Q: One residue stands out at this site: a tyrosine near the end of the target chain, which offers an aromatic face beside a mostly greasy strand. The target is a bacterial polymerase nucleotidyl transferase domain-containing protein, and the sequence may be only one domain of it. The binder is a nanobody.
Target sequence: MNEKELLDRVAKVILETAQPRRIVLFGSRARGESNPDSDFDLLVIMPDGTCTEEIDRQIRRRLIDPHVSYDILVLTESGYHEKSQEGWLFFAEIERDGRILYAA
Starting binder sequence: QVQLQESGGGLVQPGGSLRLSCAASGLDYEFYSMSWYRQAPGKERELVATTYSYIDVTQYADSVKGRFTISRDNAKNTVSLQMNSLKPEDTAVYYCNLRISPFRGSYDYWGQGTQVTVSS

Here is the predicted structure of the unmutated complex.
């Protein structure tokens, strides 16, 4: 399964599991610096009021694949905004490099 | 760099159909969304439909579900909006939008718009 097919599958699993506002690809695959073994780094932005820990658990339960490594970060809209304002390099890189997969 | 050209607007009677097209040139990005927006006189611009370059998903405003269909031709970098069962309230300037960043930023591109008029 190629990268596009894997990302389409992952995005659809996320959409079937939750109703996110956005799904963002970040990390080395978003930068075009990946190899076949690179993680799929995904940010899932949910509406405020969402129990993000429960959504994270449900997504991870459905994405069990021993040959693919996923790094899923689930935040609410306001939670993402707060973290992005804290100045952490991690979130600055996501805003610079992130690629749109889905945006409601 | 990215330029969007809409076509297909016009005058149609209620219940009629139109097909809008938006061709993108100068597009060097793998990940983007393409959307149709519309703006009626005196109203705010509203989202009508969205499709994505990398995943096979479409979205519609509630007011157009079941009547409008968005489709994308990757080979030609073209998105189309098939509009059926048109109503006077669908009268607006329709804009093609291409968006590269999932965050509000400098990579939002807009066409100049095409007029759709549904008159009785």
């Amino acid at each position: 399964m190629n990268e596009k097919e894997l990302l389409d599958r992952v995005a659809k699993v996320i959409l079937e599991t939750a109703q996110p506002r956005r799904i963002v690809l970040f990390g080395s695959r978003a930068r075009g610096e990946s190899n076949p073994d690179s993680d799929f780094d995904l940010l899932v932005i949910m509406p405020d009021g969402t129990c993000t820990e429960e959504i994270d658990r449900q997504i991870r339960r459905r994405l069990i694949d021993p040959h693919v490594s996923y790094d899923i970060l689930v935040l609410t809209e306001s939670g993402y905004h707060e973290k992005s304002q804290e100045g952490w390099l991690f979130f600055a890189e996501i805003e610079r490099d992130g690629r749109i997969l889905y945006a409601a | 760099q990215v330029q969007l050209q809409e076509s297909g607007g016009g005058l149609v009677q209620p219940g009629g159909s139109l097909r809008l097209s938006c061709a993108a040139s100068g597009l060097d990005y793998e990940f983007y969304s393409m959307s149709w927006y519309r703006q009626a006189p005196g109203k705010e611009r509203e989202l009508v439909a969205t499709t994505y370059s990398y995943i096979d998903v479409t979205q519609y405003a509630d007011s157009v579900k079941g009547r409008f269909t968005i489709s994308r031709d990757n080979a030609k970098n073209t998105v189309s909006l098939q509009m059926n069962s048109l109503k006077p309230e669908d009268t607006a300037v329709y804009y093609c939008n291409l968006r590269i960043s999932p965050f509000r930023g400098s990579y939002d591109y807009w066409g100049q718009g095409t007029q759709v008029t549904v008159s009785s």
How does the starting binder meet that tyrosine, and how far can the answers here be trusted?

A: Everything here, structures and outcomes alike, is a model's computed prediction, plausible but untested in the laboratory. Numbering runs sequentially along each chain. In the starting pose, the tyrosine, target Y102, meets Y52, V57 and Q59 of the binder's CDR2. I55, also in CDR2, lies on target D8, A11 and L101. F31 in CDR1 covers L25, R99 and L101. In CDR3, P102 sits over V24, G98, R99 and I100, and F103 reaches Y80, I94 and E95.

Q: If you have time, could you check for me whether S33H+Y52R+Q59L+P102Y gives the target a stronger partner than the starting design, the first running best?

A: No, a much weaker one is predicted. The model finds no reliable pose, so the new contacts can't be read. The old ones include hydrogen bonds from the Y52 and Q59 side chains, to the backbone of target A103 and to Y102. Leucine at 59 is nonpolar and cannot replace the second, which may be part of the loss. The running best stays.

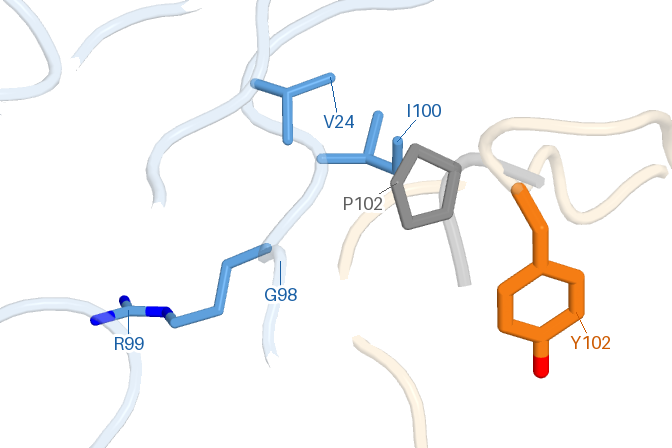
P102Y near target V24, G98, R99 and I100, with the old side chain gray, the new one orange and target residues blue. These views use one predicted model apiece and draw its polar contacts as dashes; a bond that most other predictions lack is treated as absent in the text.

Q: Tell me whether F31L+Y32W+I100F+F103E leaves the binder binding the target better or worse than the running best.

A: Much worse, by prediction, and again without a trustworthy pose. F103 in CDR3 rests on target Y80, I94 and E95. Glutamate there swaps a greasy ring for a negative charge near the acidic E95, a likely source of repulsion. The other three substitutions can't be judged separately. The candidate is dropped.

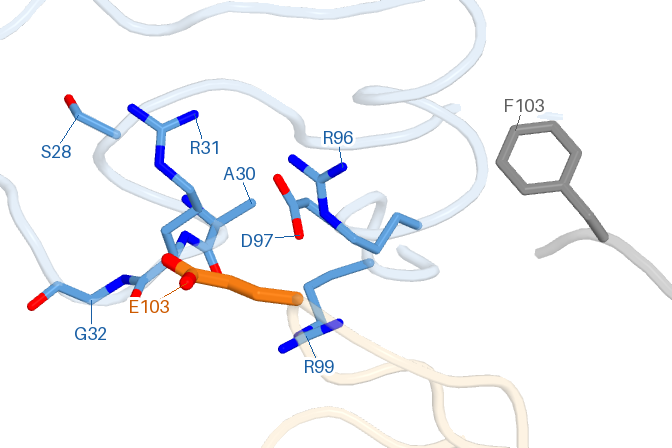
F103E laid onto the earlier design's pose, with target S28, A30, R31, G32, R96, D97 and R99.

Q: For binding to the target, is the S53K+Y54H+I100L+P102I variant an upgrade or a downgrade?

A: A large downgrade, the model predicts, with no dependable placement. In CDR2, S53 makes a backbone hydrogen bond to target K4, and Y54 lies against K4, L7 and L101. Lysine at 53 brings a second positive charge close to K4, which probably doesn't help. Whether P102I or I100L does harm in CDR3 stays open. The running best is unchanged.

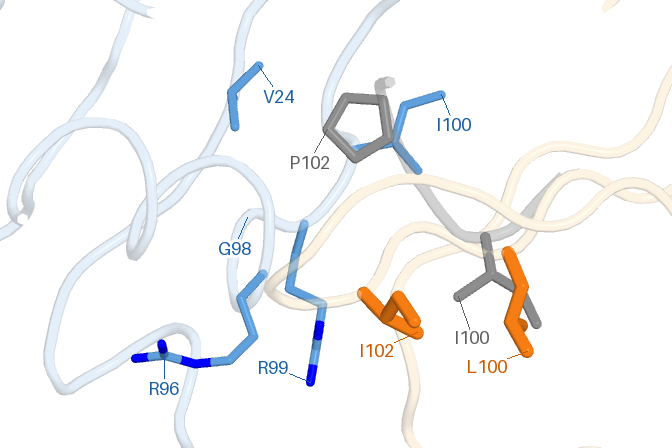
P102I and I100L laid onto the earlier design's pose, with target V24, R96, G98, R99 and I100.

Q: Could you check whether F31R+F103Y gives the target a stronger partner than the running best?

A: No, a much weaker one is expected, and the pose is lost. F31 in CDR1 covers target L25, R99 and L101. Arginine there sets positive charge beside R99 and gives up an aromatic ring, so like-charge repulsion is a fair suspicion. F103Y is a milder change, but this pair doesn't clear it. Neither substitution is kept.

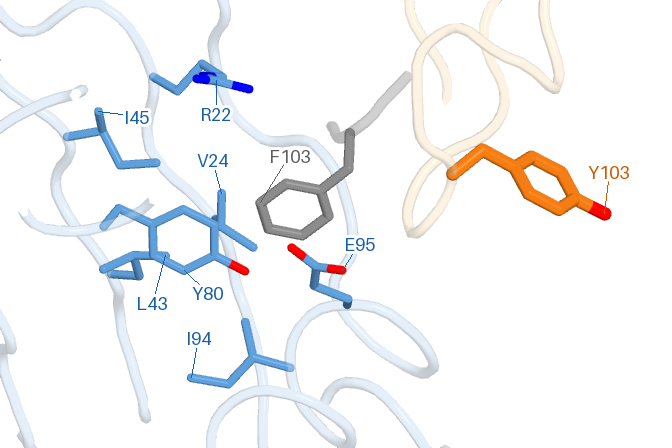
F103Y laid onto the earlier design's pose, with target R22, V24, L43, I45, Y80, I94 and E95.

Q: Tell me whether D56S+P102V leaves the binder binding the target better or worse than the running best.

A: Better, by prediction. S56 in CDR2 keeps its backbone hydrogen bond to target D8 and adds side-chain bonds to D8 and K12. Replacing an acid with a neutral polar residue beside D8 plausibly eases repulsion. V102 is harder to explain: it touches R22 and I100 only lightly, where P102 had more contact. Nearby, F103 gains a backbone hydrogen bond to R22. Both substitutions carry forward.

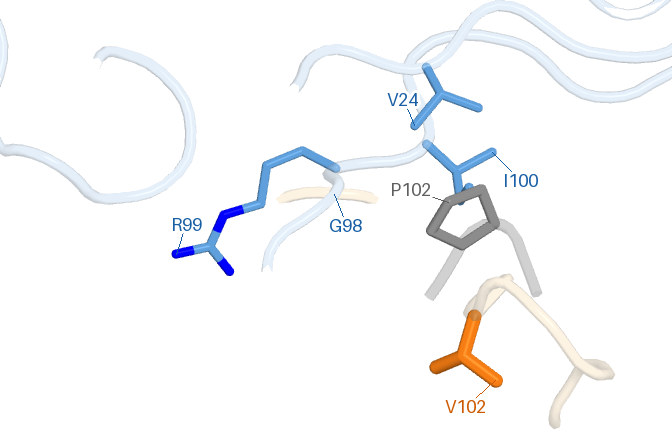
P102V near target V24, G98, R99 and I100.

Q: Working from the design with S56 and V102, is the I55D+R104N variant an upgrade or a downgrade?

A: A large downgrade in the model, with no pose to rely on. I55 sits on target D8 and A11, while R104 in CDR3 forms a salt bridge with E95. Charge is the likely trouble: aspartate faces the acidic D8, and asparagine can't pair ionically with E95. The two effects aren't separated. The running best stands.

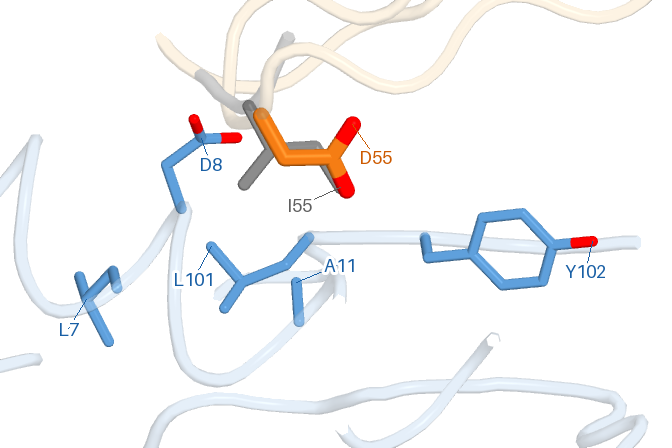
I55D laid onto the earlier design's pose, with target L7, D8, A11, L101 and Y102.

Q: Does Y54Q+V57E+F103Y+R104K give the target a stronger partner than the running best?

A: No, the prediction is a much weaker one, again with no settled pose. R104K keeps the positive charge opposite target E95, so loss of charge there isn't the explanation. V57 in CDR2 rests on L15, and glutamate puts a charge against that greasy side chain, a plausible penalty. Y54Q also removes a ring that lies on K4, L7 and L101. None of the four is adopted.

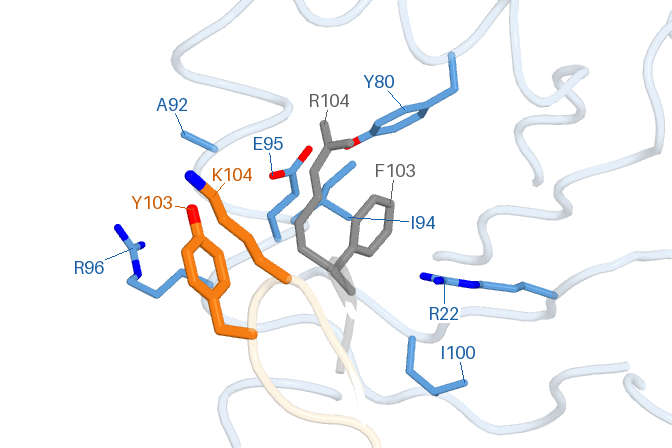
F103Y and R104K laid onto the earlier design's pose, with target R22, Y80, A92, I94, E95, R96 and I100.

Q: Tell me whether Y29F+F31L+Y54W+R104S leaves the binder binding the target better or worse.

A: Much worse, as modelled, with the placement uncertain. Serine at 104 has no charge to pair with target E95, which may well matter. F31L also removes the CDR1 ring that covers R99 and L101, while Y29 has only light contact with R99. The blame can't be divided among them. The running best holds.

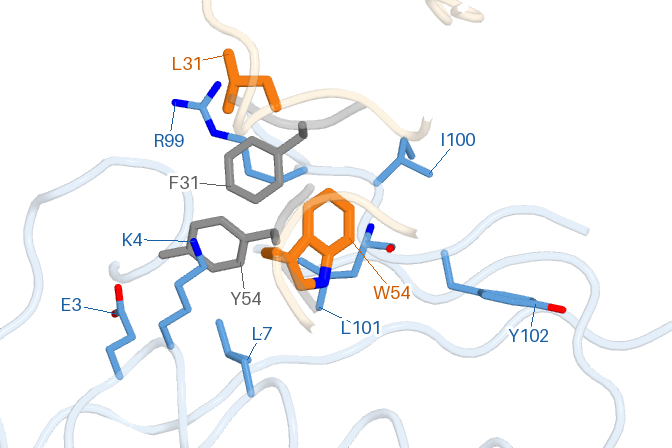
Y54W and F31L laid onto the earlier design's pose, with target E3, K4, L7, R99, I100, L101 and Y102.

Q: For binding to the target, is the E30D+Y52F variant an upgrade or a downgrade?

A: Neither; the model predicts a sideways move. Residue 30, in CDR1, has no steady target contact with either acid. F52 gives up the side-chain hydrogen bond to the backbone of target A103 but still lies on Y102. The aromatic contact seems to be enough to hold this spot. The candidate is not carried forward.

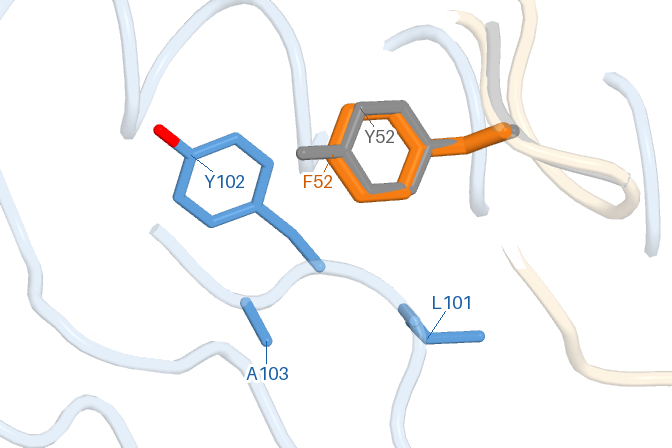
Y52F near target L101, Y102 and A103.

Q: With E30 and Y52 still in place, does E30D+S53G+Y54V+S101L give the target a stronger partner than the running best?

A: Yes, a stronger partner is predicted. D30 now forms a salt bridge with target K4, a natural match of opposite charges and perhaps part of the gain. V54 keeps L101 but lets go of K4 and L7, and G53 gives up only a faint touch on K4. In CDR3, L101 stays on I100, as S101 did. All four substitutions carry forward, with credit undivided.

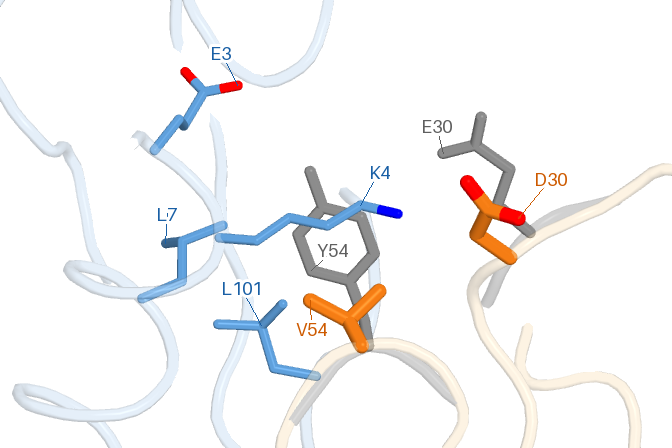
Y54V and E30D near target E3, K4, L7 and L101.

Q: Tell me whether G53S+V102P, two reversions, leaves the binder binding the target better or worse.

A: Worse, by prediction. P102 keeps only a light touch on target I100 and loses the one on R22. S53 regains its faint contact with K4, yet the D30 salt bridge to K4 disappears. Losing that charge pair may contribute, though the contacts don't show which reversion is responsible. G53 and V102 stay.

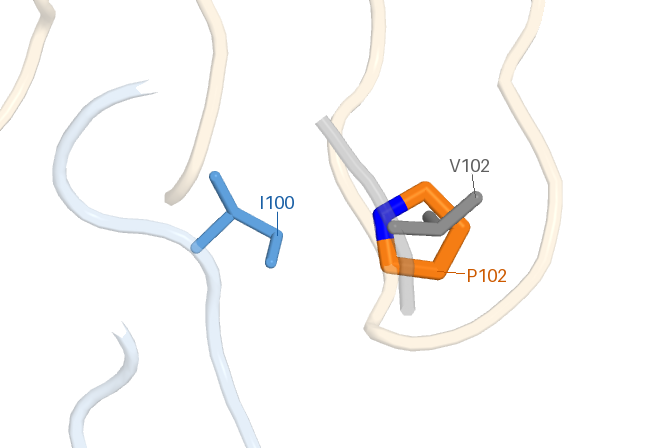
V102P near target I100.

Q: Is the F31Y+Y52F+V102L+F103L variant an upgrade or a downgrade?

A: An upgrade, the model predicts. Y31 covers target R99 and L101 as before and adds I100. L102 makes a backbone hydrogen bond to R22. L103 keeps V24, I94, E95 and I100 while leaving L43 and Y80, so a smaller greasy side chain appears to suffice there. F52 again trades its hydrogen bond for plain contact with Y102. The D30 salt bridge is lost, so it can't be essential. All four substitutions carry forward together.

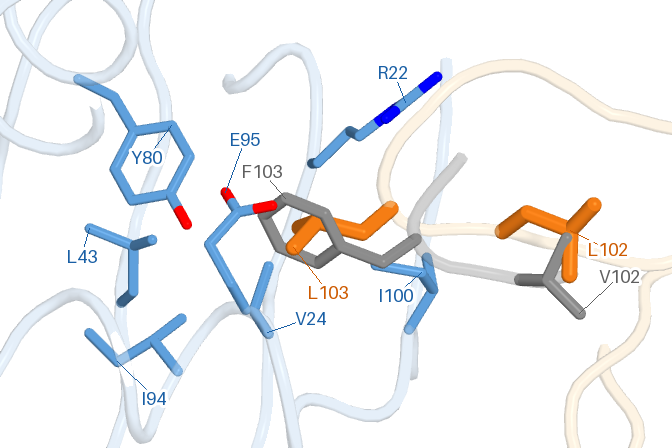
F103L and V102L near target R22, V24, L43, Y80, I94, E95 and I100.

Q: On that new running best, does Y29W+V54L+I55A+S56R give the target a stronger partner?

A: No, a much weaker one is predicted, without a confident placement. I55 lies on target L7, A11 and L101, and alanine is probably too small to cover them. S56R also replaces a small side chain that hydrogen-bonds to K4 and D8. V54L and Y29W can't be judged from this group. The running best remains.

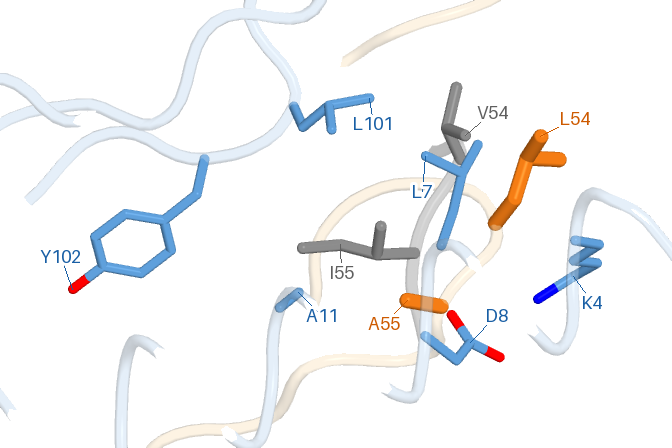
I55A and V54L laid onto the earlier design's pose, with target K4, L7, D8, A11, L101 and Y102.

Q: Tell me whether F52Y+V54D+L103I+R104S leaves the binder binding the target better or worse.

A: Much worse in the model, although this pose can be read. Y52 regains its bond to the backbone of target A103, D54 forms a salt bridge with R99, and I103 keeps its greasy contacts and adds Y80. S104, however, loses both the salt bridge to E95 and the hydrogen bond to S84. That lost charge pair is the likeliest reason, though not an isolated one. Nothing is kept.

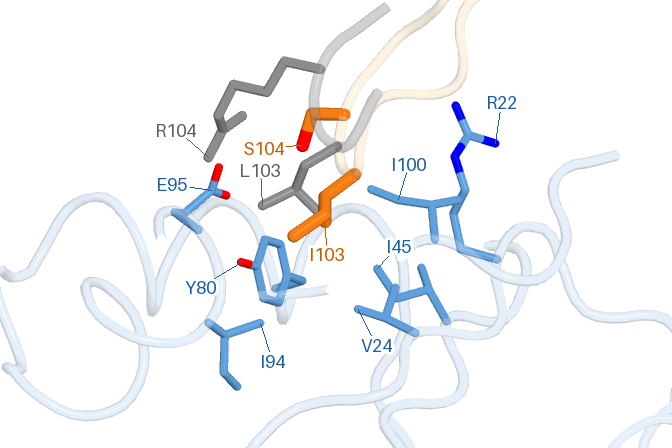
L103I and R104S near target R22, V24, I45, Y80, I94, E95 and I100.

Q: Is the L102P+L103F variant an upgrade or a downgrade?

A: A downgrade, by prediction. P102 loses the backbone hydrogen bond to target R22 and only grazes I100. F103 holds V24, I94 and E95 and regains Y80, so lost greasy contact there is a poor explanation. R104 also drops its bond to S84. The weaker hold at 102 may matter, but the pair leaves that unproven. Both leucines stay.

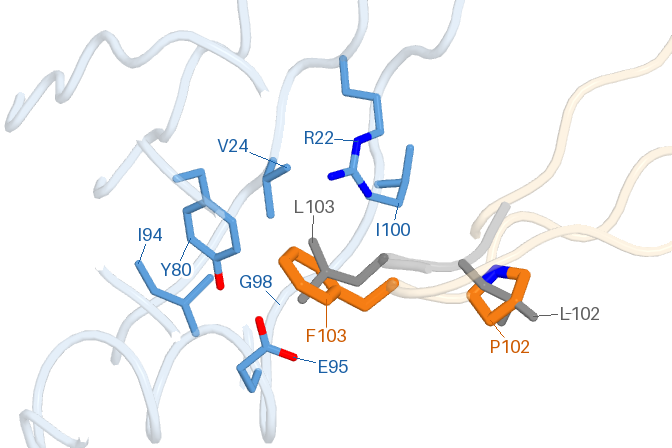
L103F and L102P near target R22, V24, Y80, I94, E95, G98 and I100.

Q: Does Y31F+L102P give the target a stronger partner than the running best?

A: No, a much weaker one is expected. F31 keeps target R99 and L101 but loses I100, and P102 again lacks the backbone bond to R22. Those losses point the right way, yet they look modest beside so large a predicted drop, so the contacts don't fully explain it. The running best is unchanged.

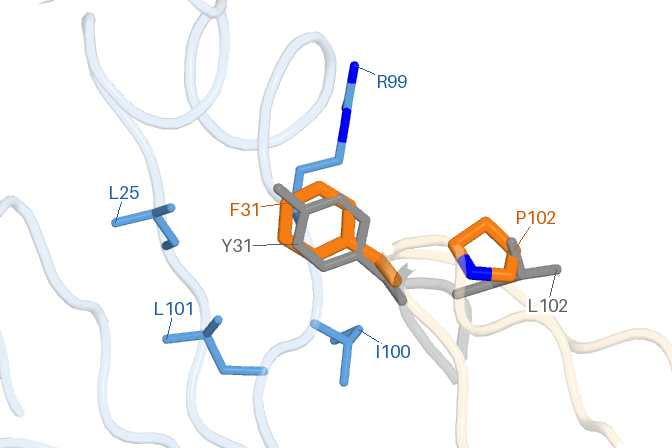
Y31F and L102P near target L25, R99, I100 and L101.

Q: Which design finishes as the overall best?

A: The one carrying E30D, F31Y, Y52F, S53G, Y54V, D56S, S101L, P102L and F103L, predicted to bind far better than the start.
Final binder sequence: QVQLQESGGGLVQPGGSLRLSCAASGLDYDYYSMSWYRQAPGKERELVATTFGVISVTQYADSVKGRFTISRDNAKNTVSLQMNSLKPEDTAVYYCNLRILLLRGSYDYWGQGTQVTVSS

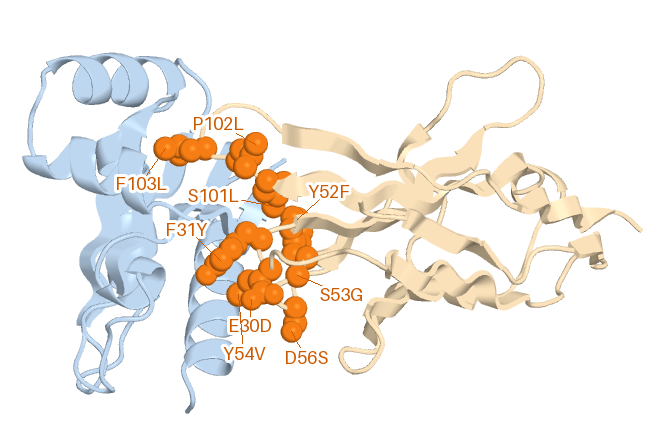
The whole final complex, target pale blue and binder pale orange, with side chains that differ from the start as orange spheres.

Q: What, then, does this target want from a binder?

A: The predictions favor a greasy center with well-placed charge at its edge. At 103, leucine or phenylalanine suits target V24 and I94; glutamate and tyrosine appear only in failed groups. At 104, arginine pairs with E95, and every group that replaces it falls far behind, even with lysine. At 102, valine and leucine sit in improved designs, and each return to proline comes with a loss, always alongside another substitution.

In CDR1, an aromatic at 31 covers R99 and L101, with tyrosine in the best design. In CDR2, isoleucine at 55 fills the patch around A11, valine at 57 rests on L15, and small, polar serine at 56 suits D8 and K4. An aromatic at 52 and glutamine at 59 serve Y102; at 52, the hydroxyl seems optional.

The things to avoid are acids facing D8 or E95, a positive charge at 31 beside R99, and charged or undersized side chains in the greasy patches. Most of these cautions come from grouped substitutions, so they are leanings, not rules.